The starting design was a 93-residue minibinder directed at an HTH merR-type domain-containing protein from Acidimicrobiales. All structures and binding outcomes described here came from computation, and none was measured.

Target sequence: MSGYLIAEVAQRTGFSTSALRFYEQNGLVRPGRTPAGYRRYDDEHLETLAFIGRAKGFGLTLDEITELLGLLDQDQCAPVQHRLKDLVDTKIAEAEQRIAELSSFTDELRRVAATLDNHTPDGPCDDTCGCTTDTHPAIVTLSPANHPGVPDTTVS

Starting design: SKENLEFLKSKSFKEKLKKIIKLLKKAGWSKEEVEEFVSPLIFDIKNGQSEFEGFFGEIDKIKDKEIKEKAKKLLKEIQDEFKEFLKELRARQ

Co-folded model of the target and the binder:
């Protein structure tokens, strides 16, 4: 009878044993037990975990992954593909928006850099030197409170 | 990963882990249940994994509120110390 203990599954899947327990606690995987009471995973469980890993890599949340797994249990390929397409399209739109924001920020930084390169004043700092322009809108006003960060795609 | 063995050998980790084990036994956990908590935790630490959500989830199932809160506090302290240890490892270069 083939089966894997939790440390073996962690090694094969790249998940921590904590993550494997978390998925079990949330109903995404239901391992069996050995006679001694240790968790025992089979090949079908590993396939489910591989799917979870791919979905997590796309930035899907736990709830979204749970929904997709539920559709897979219905043995109907079209609803799974349709829902996954919708989720991926949403992630693409979000990524495109963040690219546009970063591009705008980068363009503003280039304009500031060009100003600094083209103007070398000879006297005390004043309004014409550019070195005291401290309120440039693109750097200060682009974030609600802080500079926009690189997105974190954590799913848990 | 070999460097993570330094954390496992630390007095602070060993003392806190021993306290957690005592709390789990007091909560009625069998030898096998304690082992099924401890061995995978050590495995994750060896592999640089510090998020521990599944282990916190197991502690949340403890019925005795005092034991649960004490065990959660100790596990959180281990987590914070390990995250700091990992940060220091990265800075060594």

The binder met the target through its third and fourth helices and the loop between them. On helix 3, binder Pro40, Phe43 and Asp44 gathered around target Thr17, while binder Glu35 and Glu36 reached target Tyr38 on a strand. Helix 4 lay against the target helix bearing Ser18, Arg21 and Gln25. Binder Glu36 and Glu58 each formed salt bridges with target Arg21 and Arg39. This design was the initial running best, and each variant was built on the running best of the time. All replacements were in the binder.

## Variant 1

The replacements were p.Glu35Leu and p.Glu58Asn. Glu35 had hydrogen-bonded to target Tyr38, and Glu58 had paired with target Arg21 and Arg39 and hydrogen-bonded to target Gln25. When introduced into this binder, the pair severely impaired predicted binding, and the starting design remained the running best. No reliable complex emerged. Removing negative charge near the arginines was a plausible cause, although the two effects could not be separated.

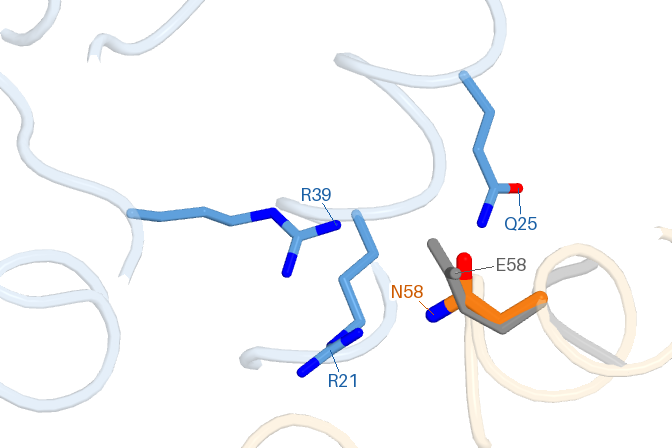
Overlay at p.Glu58Asn near target Arg21, Gln25 and Arg39, with the old side chain in gray, the new one in orange and target residues in blue. These views use one predicted model apiece and draw its polar contacts as dashes; the text counts only contacts that most of the models share.

## Variant 2

This variant combined p.Glu36Asp and p.Glu53Asn. Besides bridging the arginines, Glu36 had rested on target Tyr38, while Glu53 had made a backbone hydrogen bond with target Ser18. The mutations greatly compromised predicted affinity and were dropped. The binder could not be placed with confidence. Aspartate keeps the charge of glutamate but is one methylene shorter, so reach may have mattered at position 36.

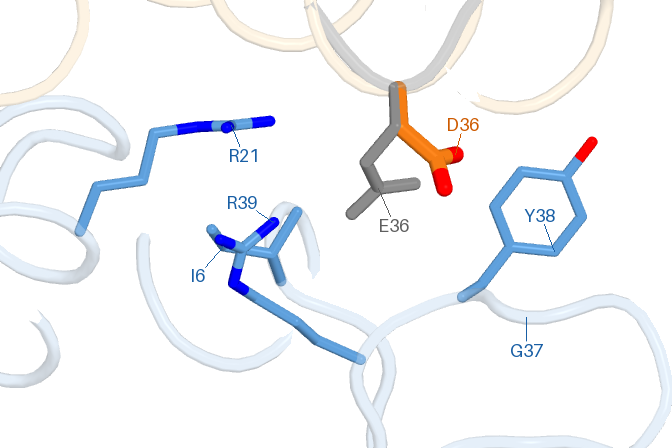
Overlay at p.Glu36Asp, with target Arg21, Tyr38 and Arg39.

## Variant 3

Here p.Glu53Asn, at the Ser18 contact of the target, accompanied p.Phe55Met. The Phe55 ring on helix 4 had lain against target Ser18 and Arg21. Predicted affinity worsened sharply, leaving the running best unchanged. The binding mode was unresolved. Flexible methionine may have been a poor substitute for a flat ring, but Asn53 had now appeared in two weakened variants and was also suspect.

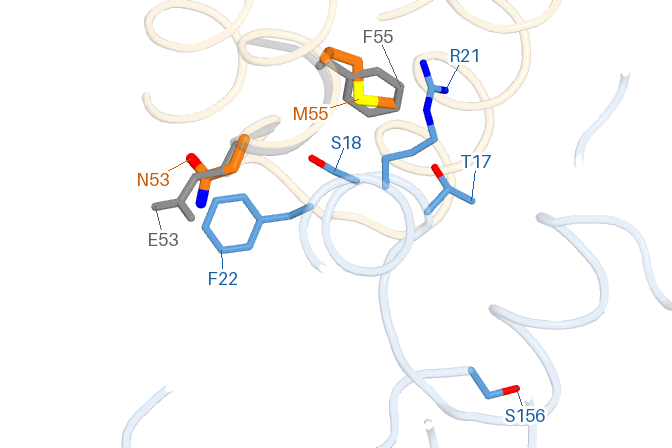
Close-up of p.Glu53Asn and p.Phe55Met, with target Ser18, Arg21 and Phe22.

## Variant 4

The replacements were p.Glu32Asp, p.Glu35Gln and p.Phe55Trp. Glu32 had grazed target Ala36 and Tyr38, Glu35 had bonded to that tyrosine, and Phe55 had covered target Ser18 and Arg21. Together they were predicted to impair binding heavily and were not kept. No dependable pose was found. The larger indole may have crowded the target helix, or the lost charge at position 35 may have contributed.

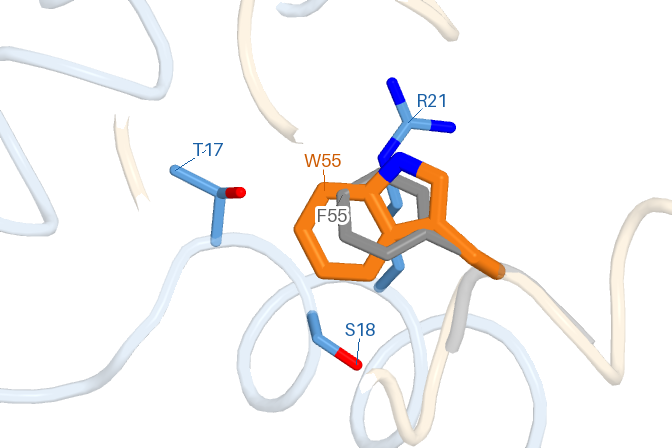
Overlay at p.Phe55Trp, with target Thr17, Ser18 and Arg21.

## Variant 5

This variant paired p.Phe52Ala with p.Gly54Lys. Phe52, in the loop, had only brushed target Ser18, whereas Gly54 had made backbone hydrogen bonds with target Ser18 and Gln25. The mutations cut modelled affinity drastically and were discarded. The complex was too uncertain to inspect. Glycine lets a backbone approach closely, and lysine would probably have obstructed this while bringing positive charge near target Arg21.

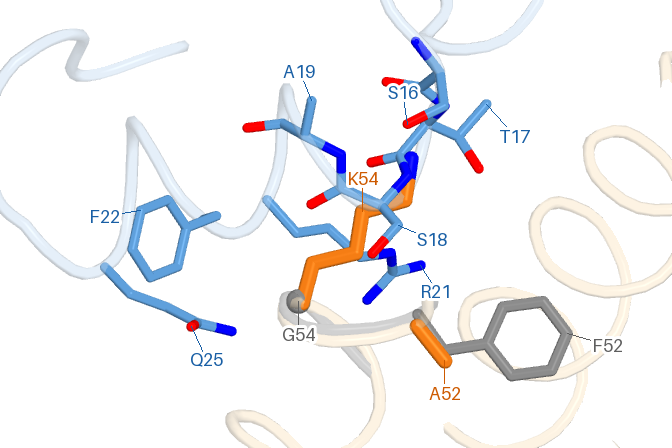
Overlay at p.Gly54Lys and p.Phe52Ala, with target Ser18, Arg21, Phe22 and Gln25.

## Variant 6

Next came p.Phe43Lys and p.Phe55Asn. Phe43 had rested on target Ala7, Ala10, Gln11 and Thr17, and Phe55 on target Ser18 and Arg21. Predicted affinity fell steeply, and the starting design stood. No convincing arrangement was obtained. Both aromatic contacts had been exchanged for polar side chains at once, so the result did not show whether both rings were needed.

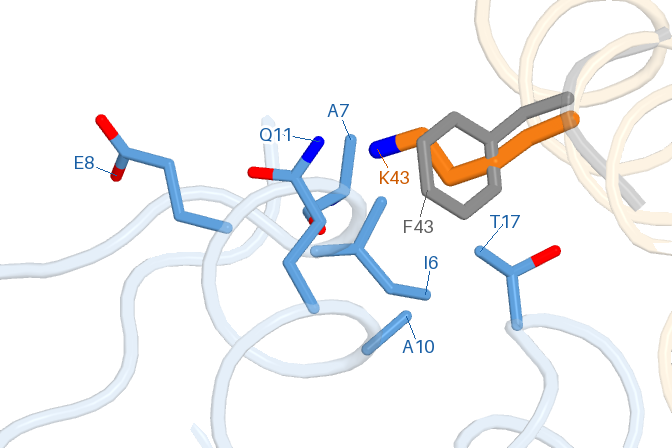
Overlay at p.Phe43Lys, with target Ala7, Ala10, Gln11 and Thr17.

## Variant 7

The replacements p.Glu36Trp and p.Phe43Ser altered, respectively, a partner of both target arginines and the ring lying over target Ala7 and Ala10. In this binder they greatly weakened computed binding and were not adopted. The binder had no well-defined position on the target. Tryptophan cannot form salt bridges, which offered a likely, though not isolated, explanation.

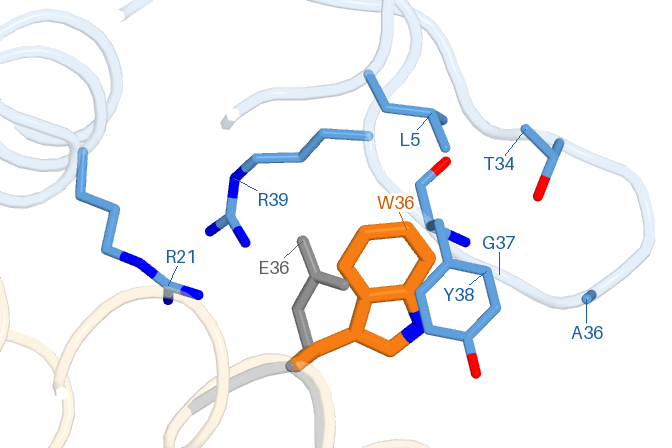
Overlay at p.Glu36Trp, with target Arg21, Tyr38 and Arg39.

## Variant 8

This variant carried p.Phe43Leu, p.Glu53Asp and p.Glu58Lys. Phe43 had covered the patch around target Ala7, Glu53 had bonded to target Ser18, and Glu58 had engaged both target arginines. The mutations severely compromised predicted affinity and were set aside. No trustworthy pose resulted. The charge reversal at position 58 was the most obvious suspect, since lysine should repel the arginines that glutamate had attracted.

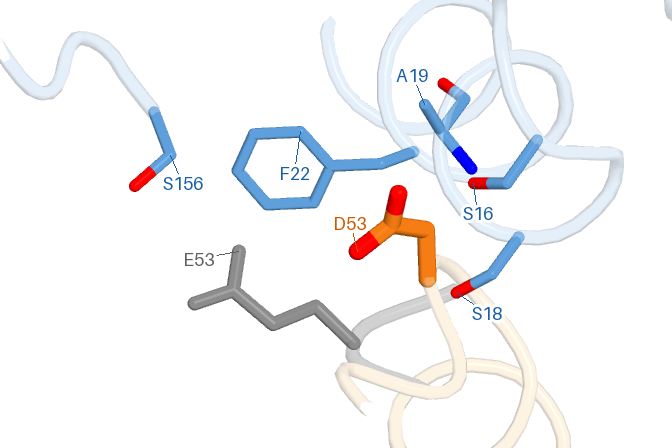
Overlay at p.Glu53Asp, with target Ser16, Ser18 and Phe22.

## Variant 9

Here p.Glu36Tyr was combined with p.Gln49Ser. Glu36 had linked target Arg21, Tyr38 and Arg39, and Gln49, in the loop, had leaned on target Ser16. Predicted affinity was much worse, so the running best did not change. The docking was again indeterminate. Tyrosine, like tryptophan, added bulk and removed the charge at position 36, while serine may have been too short to reach target Ser16.

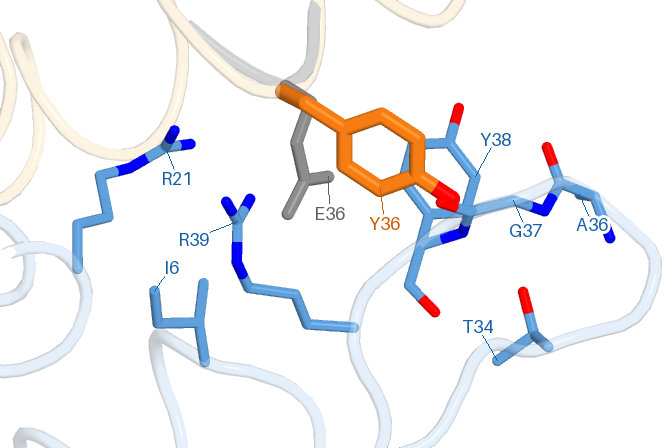
Overlay at p.Glu36Tyr, with target Arg21, Tyr38 and Arg39.

## Variant 10

The replacements were p.Glu51Asp and p.Glu53Gln. Glu51, in the loop, had lacked a stable target contact, and Glu53 had made a backbone hydrogen bond with target Ser18. When introduced together, they improved predicted binding, and this variant became the running best.

Asp51 hydrogen-bonded to target Ser16 and Ser18. Gln53 kept the backbone bond and also settled against target Phe22. The shorter acid may have been better placed for the serine hydroxyls, while glutamine retained the length of glutamate without setting a charge beside an aromatic ring. Either could have supplied the gain.

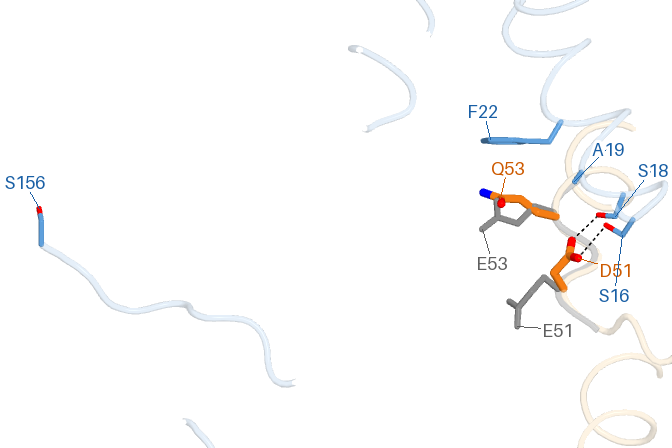
Close-up of p.Glu53Gln and p.Glu51Asp, with target Ser16, Ser18 and Phe22.

## Variant 11

This variant paired p.Glu32Met with p.Gly54Asn. Glu32 had skimmed target Ala36 and Tyr38, and the Gly54 backbone had bonded to target Ser18 and Gln25. The mutations reduced predicted affinity markedly, and variant 10 remained the running best.

The binder adopted a different pose, with Met32 against target Tyr23, Lys56 and Leu62, and Asn54 only just reaching target Thr17. As with lysine earlier, a side chain at position 54 may have prevented the original close approach, although methionine could also have favored the other site.

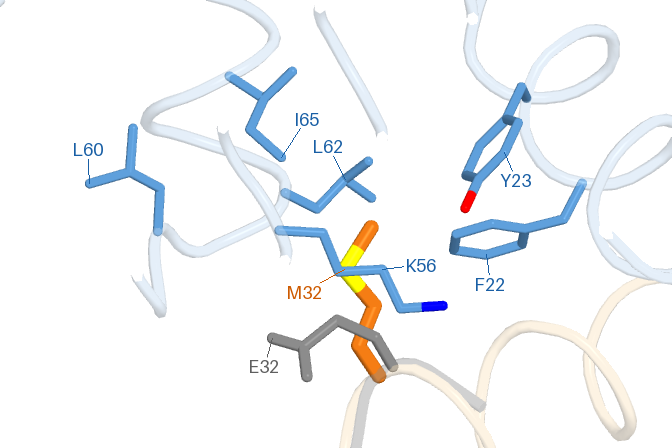
Overlay at p.Glu32Met, with target Tyr23, Lys56 and Leu62.

## Variant 12

Next were p.Phe43Tyr and p.Gly57Glu. Phe43 had contacted target Ala7, Ala10, Gln11 and Thr17, while Gly57, on helix 4, had lightly touched target Gln25. Predicted affinity worsened greatly, and neither replacement was retained.

Tyr43 kept the old contacts except that with target Gln11. Glu57 lay against target Phe22, and binder Glu58 lost its hydrogen bond to target Gln25. A charged group beside the phenyl ring may have been unfavorable, but these modest shifts did not fully explain so large a loss.

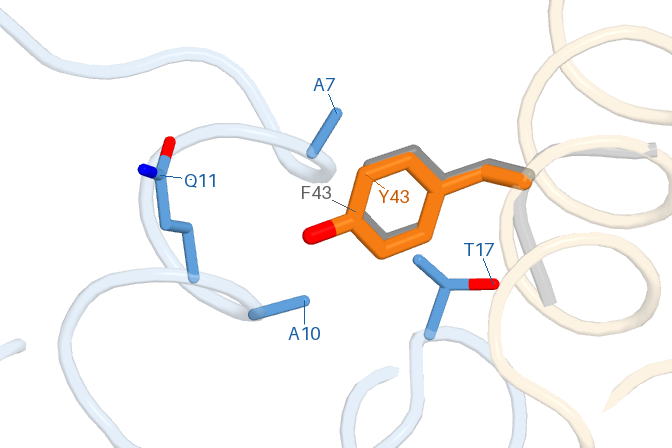
Close-up of p.Phe43Tyr, with target Ala7, Ala10, Gln11 and Thr17.

## Variant 13

The replacements were p.Pro40Asp and p.Lys46Glu, both on helix 3. Pro40 had sat against target Ile6 and Thr17, with a backbone hydrogen bond to the latter, and Lys46 had made no persistent target contact. In this binder the pair strengthened predicted binding, giving a new running best.

Asp40 preserved the contacts of proline and added a salt bridge with target Arg21. Binder Glu36 in turn exchanged its bridge to target Arg21 for one to target Arg33, so the acidic network now reached another arginine. This probably helped, as might removing a proline from a helix. Glu46 stayed clear of the target, though a contribution from its charge was not excluded.

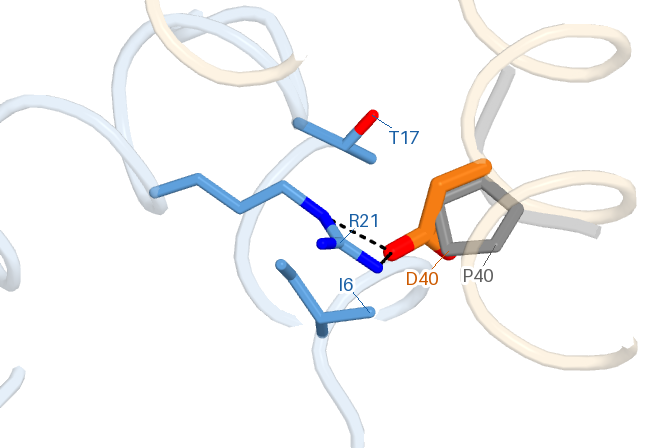
Close-up of p.Pro40Asp, with target Ile6, Thr17 and Arg21.

## Variant 14

This variant carried p.Val34Ile, p.Asp51Glu and p.Gly57Met. Val34 had had no regular target contact, Asp51 had hydrogen-bonded to target Ser18, and Gly57 had grazed target Gln25. The mutations left predicted affinity about the same, and variant 13 remained the running best.

Neither Ile34 nor Glu51 held a contact with the target. Met57 lay across target Phe22 and Gln25, and binder Glu58 gained packing against target Arg21 and Gln25. The added packing may have offset the lost hydrogen bond, or both may have mattered little.

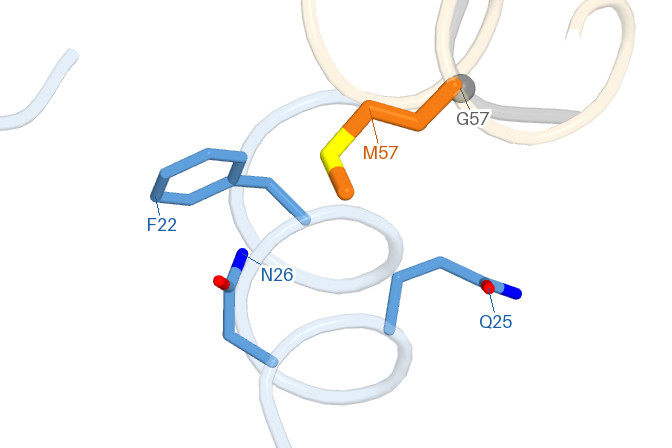
Close-up of p.Gly57Met, with target Phe22, Gln25 and Asn26.

## Variant 15

The replacements were p.Glu35Asp, p.Phe43Asn and p.Glu58Asp. Glu35 had bonded to target Tyr38, and Phe43 had covered the patch around target Ala7. Glu58, by this stage, had bridged to target Arg39 and hydrogen-bonded to target Gln25. Predicted affinity improved, and this variant became the running best.

Asp58 kept those contacts and restored the salt bridge with target Arg21, suggesting that the shorter acid fitted well between the arginines. Asp35 and Asn43 retained only slight contact with target Tyr38 and Thr17, respectively. Neither the hydrogen bond from position 35 nor the ring at position 43 was therefore essential in this background, although the gain could not be assigned to one replacement.

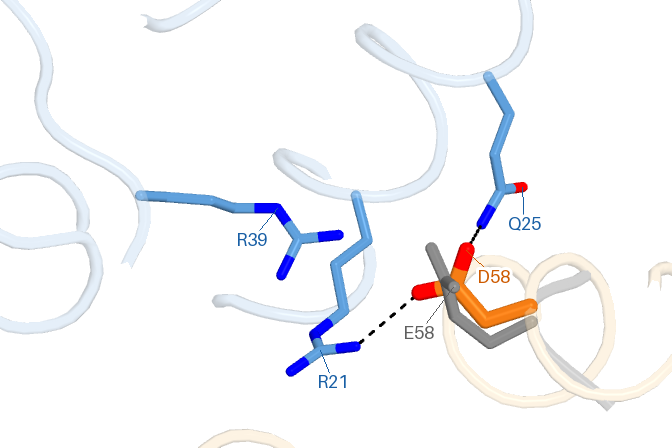
Close-up of p.Glu58Asp, with target Arg21, Gln25 and Arg39.

## Variant 16

Here p.Phe52Leu accompanied p.Gly57Gln. Phe52 and Gly57 had made only glancing contact with target Ser18 and Gln25, respectively. When introduced into this binder, the pair greatly impaired predicted binding, and variant 15 stayed the running best.

Leu52 still brushed target Ser18, and Gln57 rested on target Phe22 and Gln25, much as methionine had. These contacts did not explain the loss. Position 57 may have tolerated a nonpolar side chain better than a polar one, or Phe52 may have supported the binder's own loop.

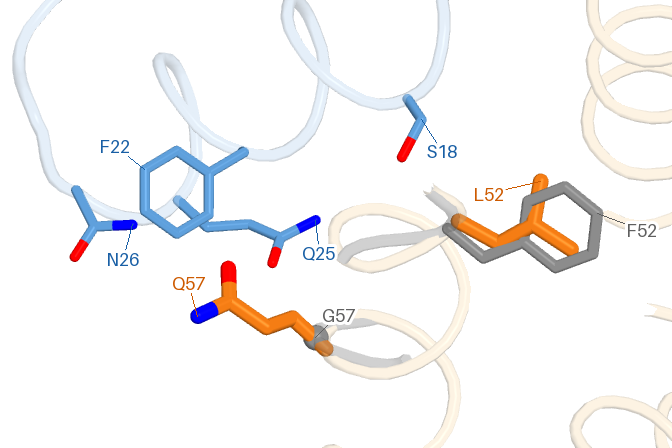
Close-up of p.Gly57Gln and p.Phe52Leu, with target Ser18, Phe22 and Gln25.

## Variant 17

This variant combined p.Glu36Asn, p.Phe37His and p.Asp44Asn. Glu36 had bridged to target Arg33 and Arg39, Phe37 had skimmed target Arg21, and Asp44 had hydrogen-bonded to target Thr17 and to the backbone of target Thr17 and Ser18. The mutations sharply compromised predicted affinity and were not carried forward.

No credible complex was obtained. Asparagine could not sustain the salt bridges at position 36, and at position 44 it would be a weaker acceptor for backbone amides than aspartate. Either change might have sufficed, and histidine may have added to the loss.

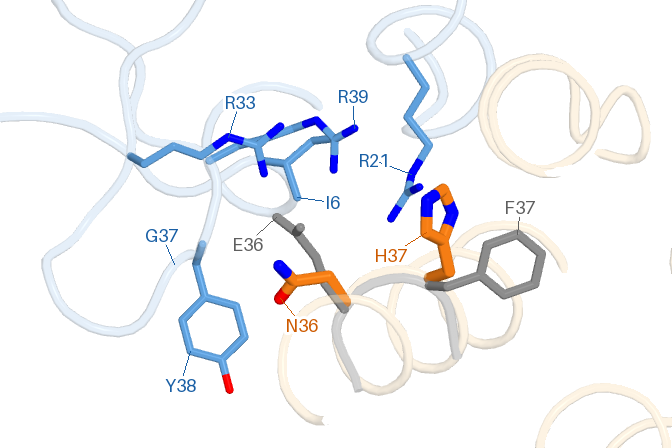
Overlay at p.Glu36Asn and p.Phe37His, with target Arg21, Arg33, Tyr38 and Arg39.

## Resulting design and target preferences

Variant 15 was the best design overall, with a confidently modelled interface and far better predicted binding than the start. It carried p.Glu35Asp, p.Pro40Asp, p.Phe43Asn, p.Lys46Glu, p.Glu51Asp, p.Glu53Gln and p.Glu58Asp.

Final design: SKENLEFLKSKSFKEKLKKIIKLLKKAGWSKEEVDEFVSDLINDIENGQSDFQGFFGDIDKIKDKEIKEKAKKLLKEIQDEFKEFLKELRARQ

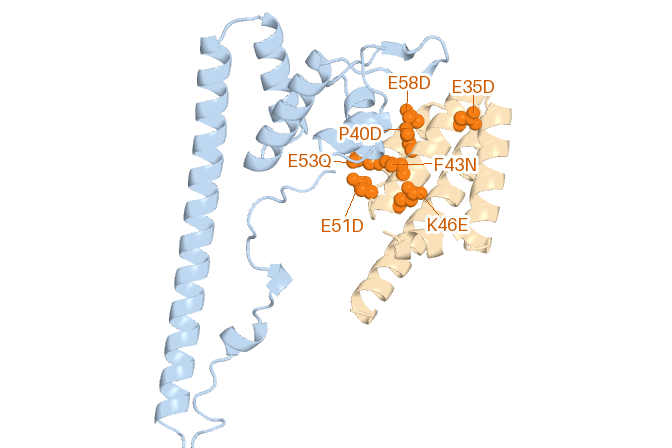
The whole final complex, with the target in pale blue, the binder in pale orange and side chains that differ from the start as orange spheres.

Because replacements were always made in groups, preferences at single positions remained inferences. The predictions chiefly favored binder acids facing the target's arginines: Glu36 for target Arg33 and Arg39, Asp40 for target Arg21, and Asp58 for target Arg21 and Arg39. They also favored polar partners for the target segment from Ser16 to Ser18, notably binder Asp44, supported by Gln49 and Asp51 in the loop. On helix 4, they favored Gln53 against target Phe22, glycine at position 54 for close backbone contact, and Phe55 against target Ser18 and Arg21. Binder position 43 did not require an aromatic ring in the final design.

The predictions argued against shortening or neutralizing binder Glu36, removing the negative charge at binder positions 44 or 58, adding a side chain at position 54, and replacing Phe55. With less certainty, they also disfavored replacing binder Phe52, shortening the side chain at position 53, and placing a long polar residue at position 57.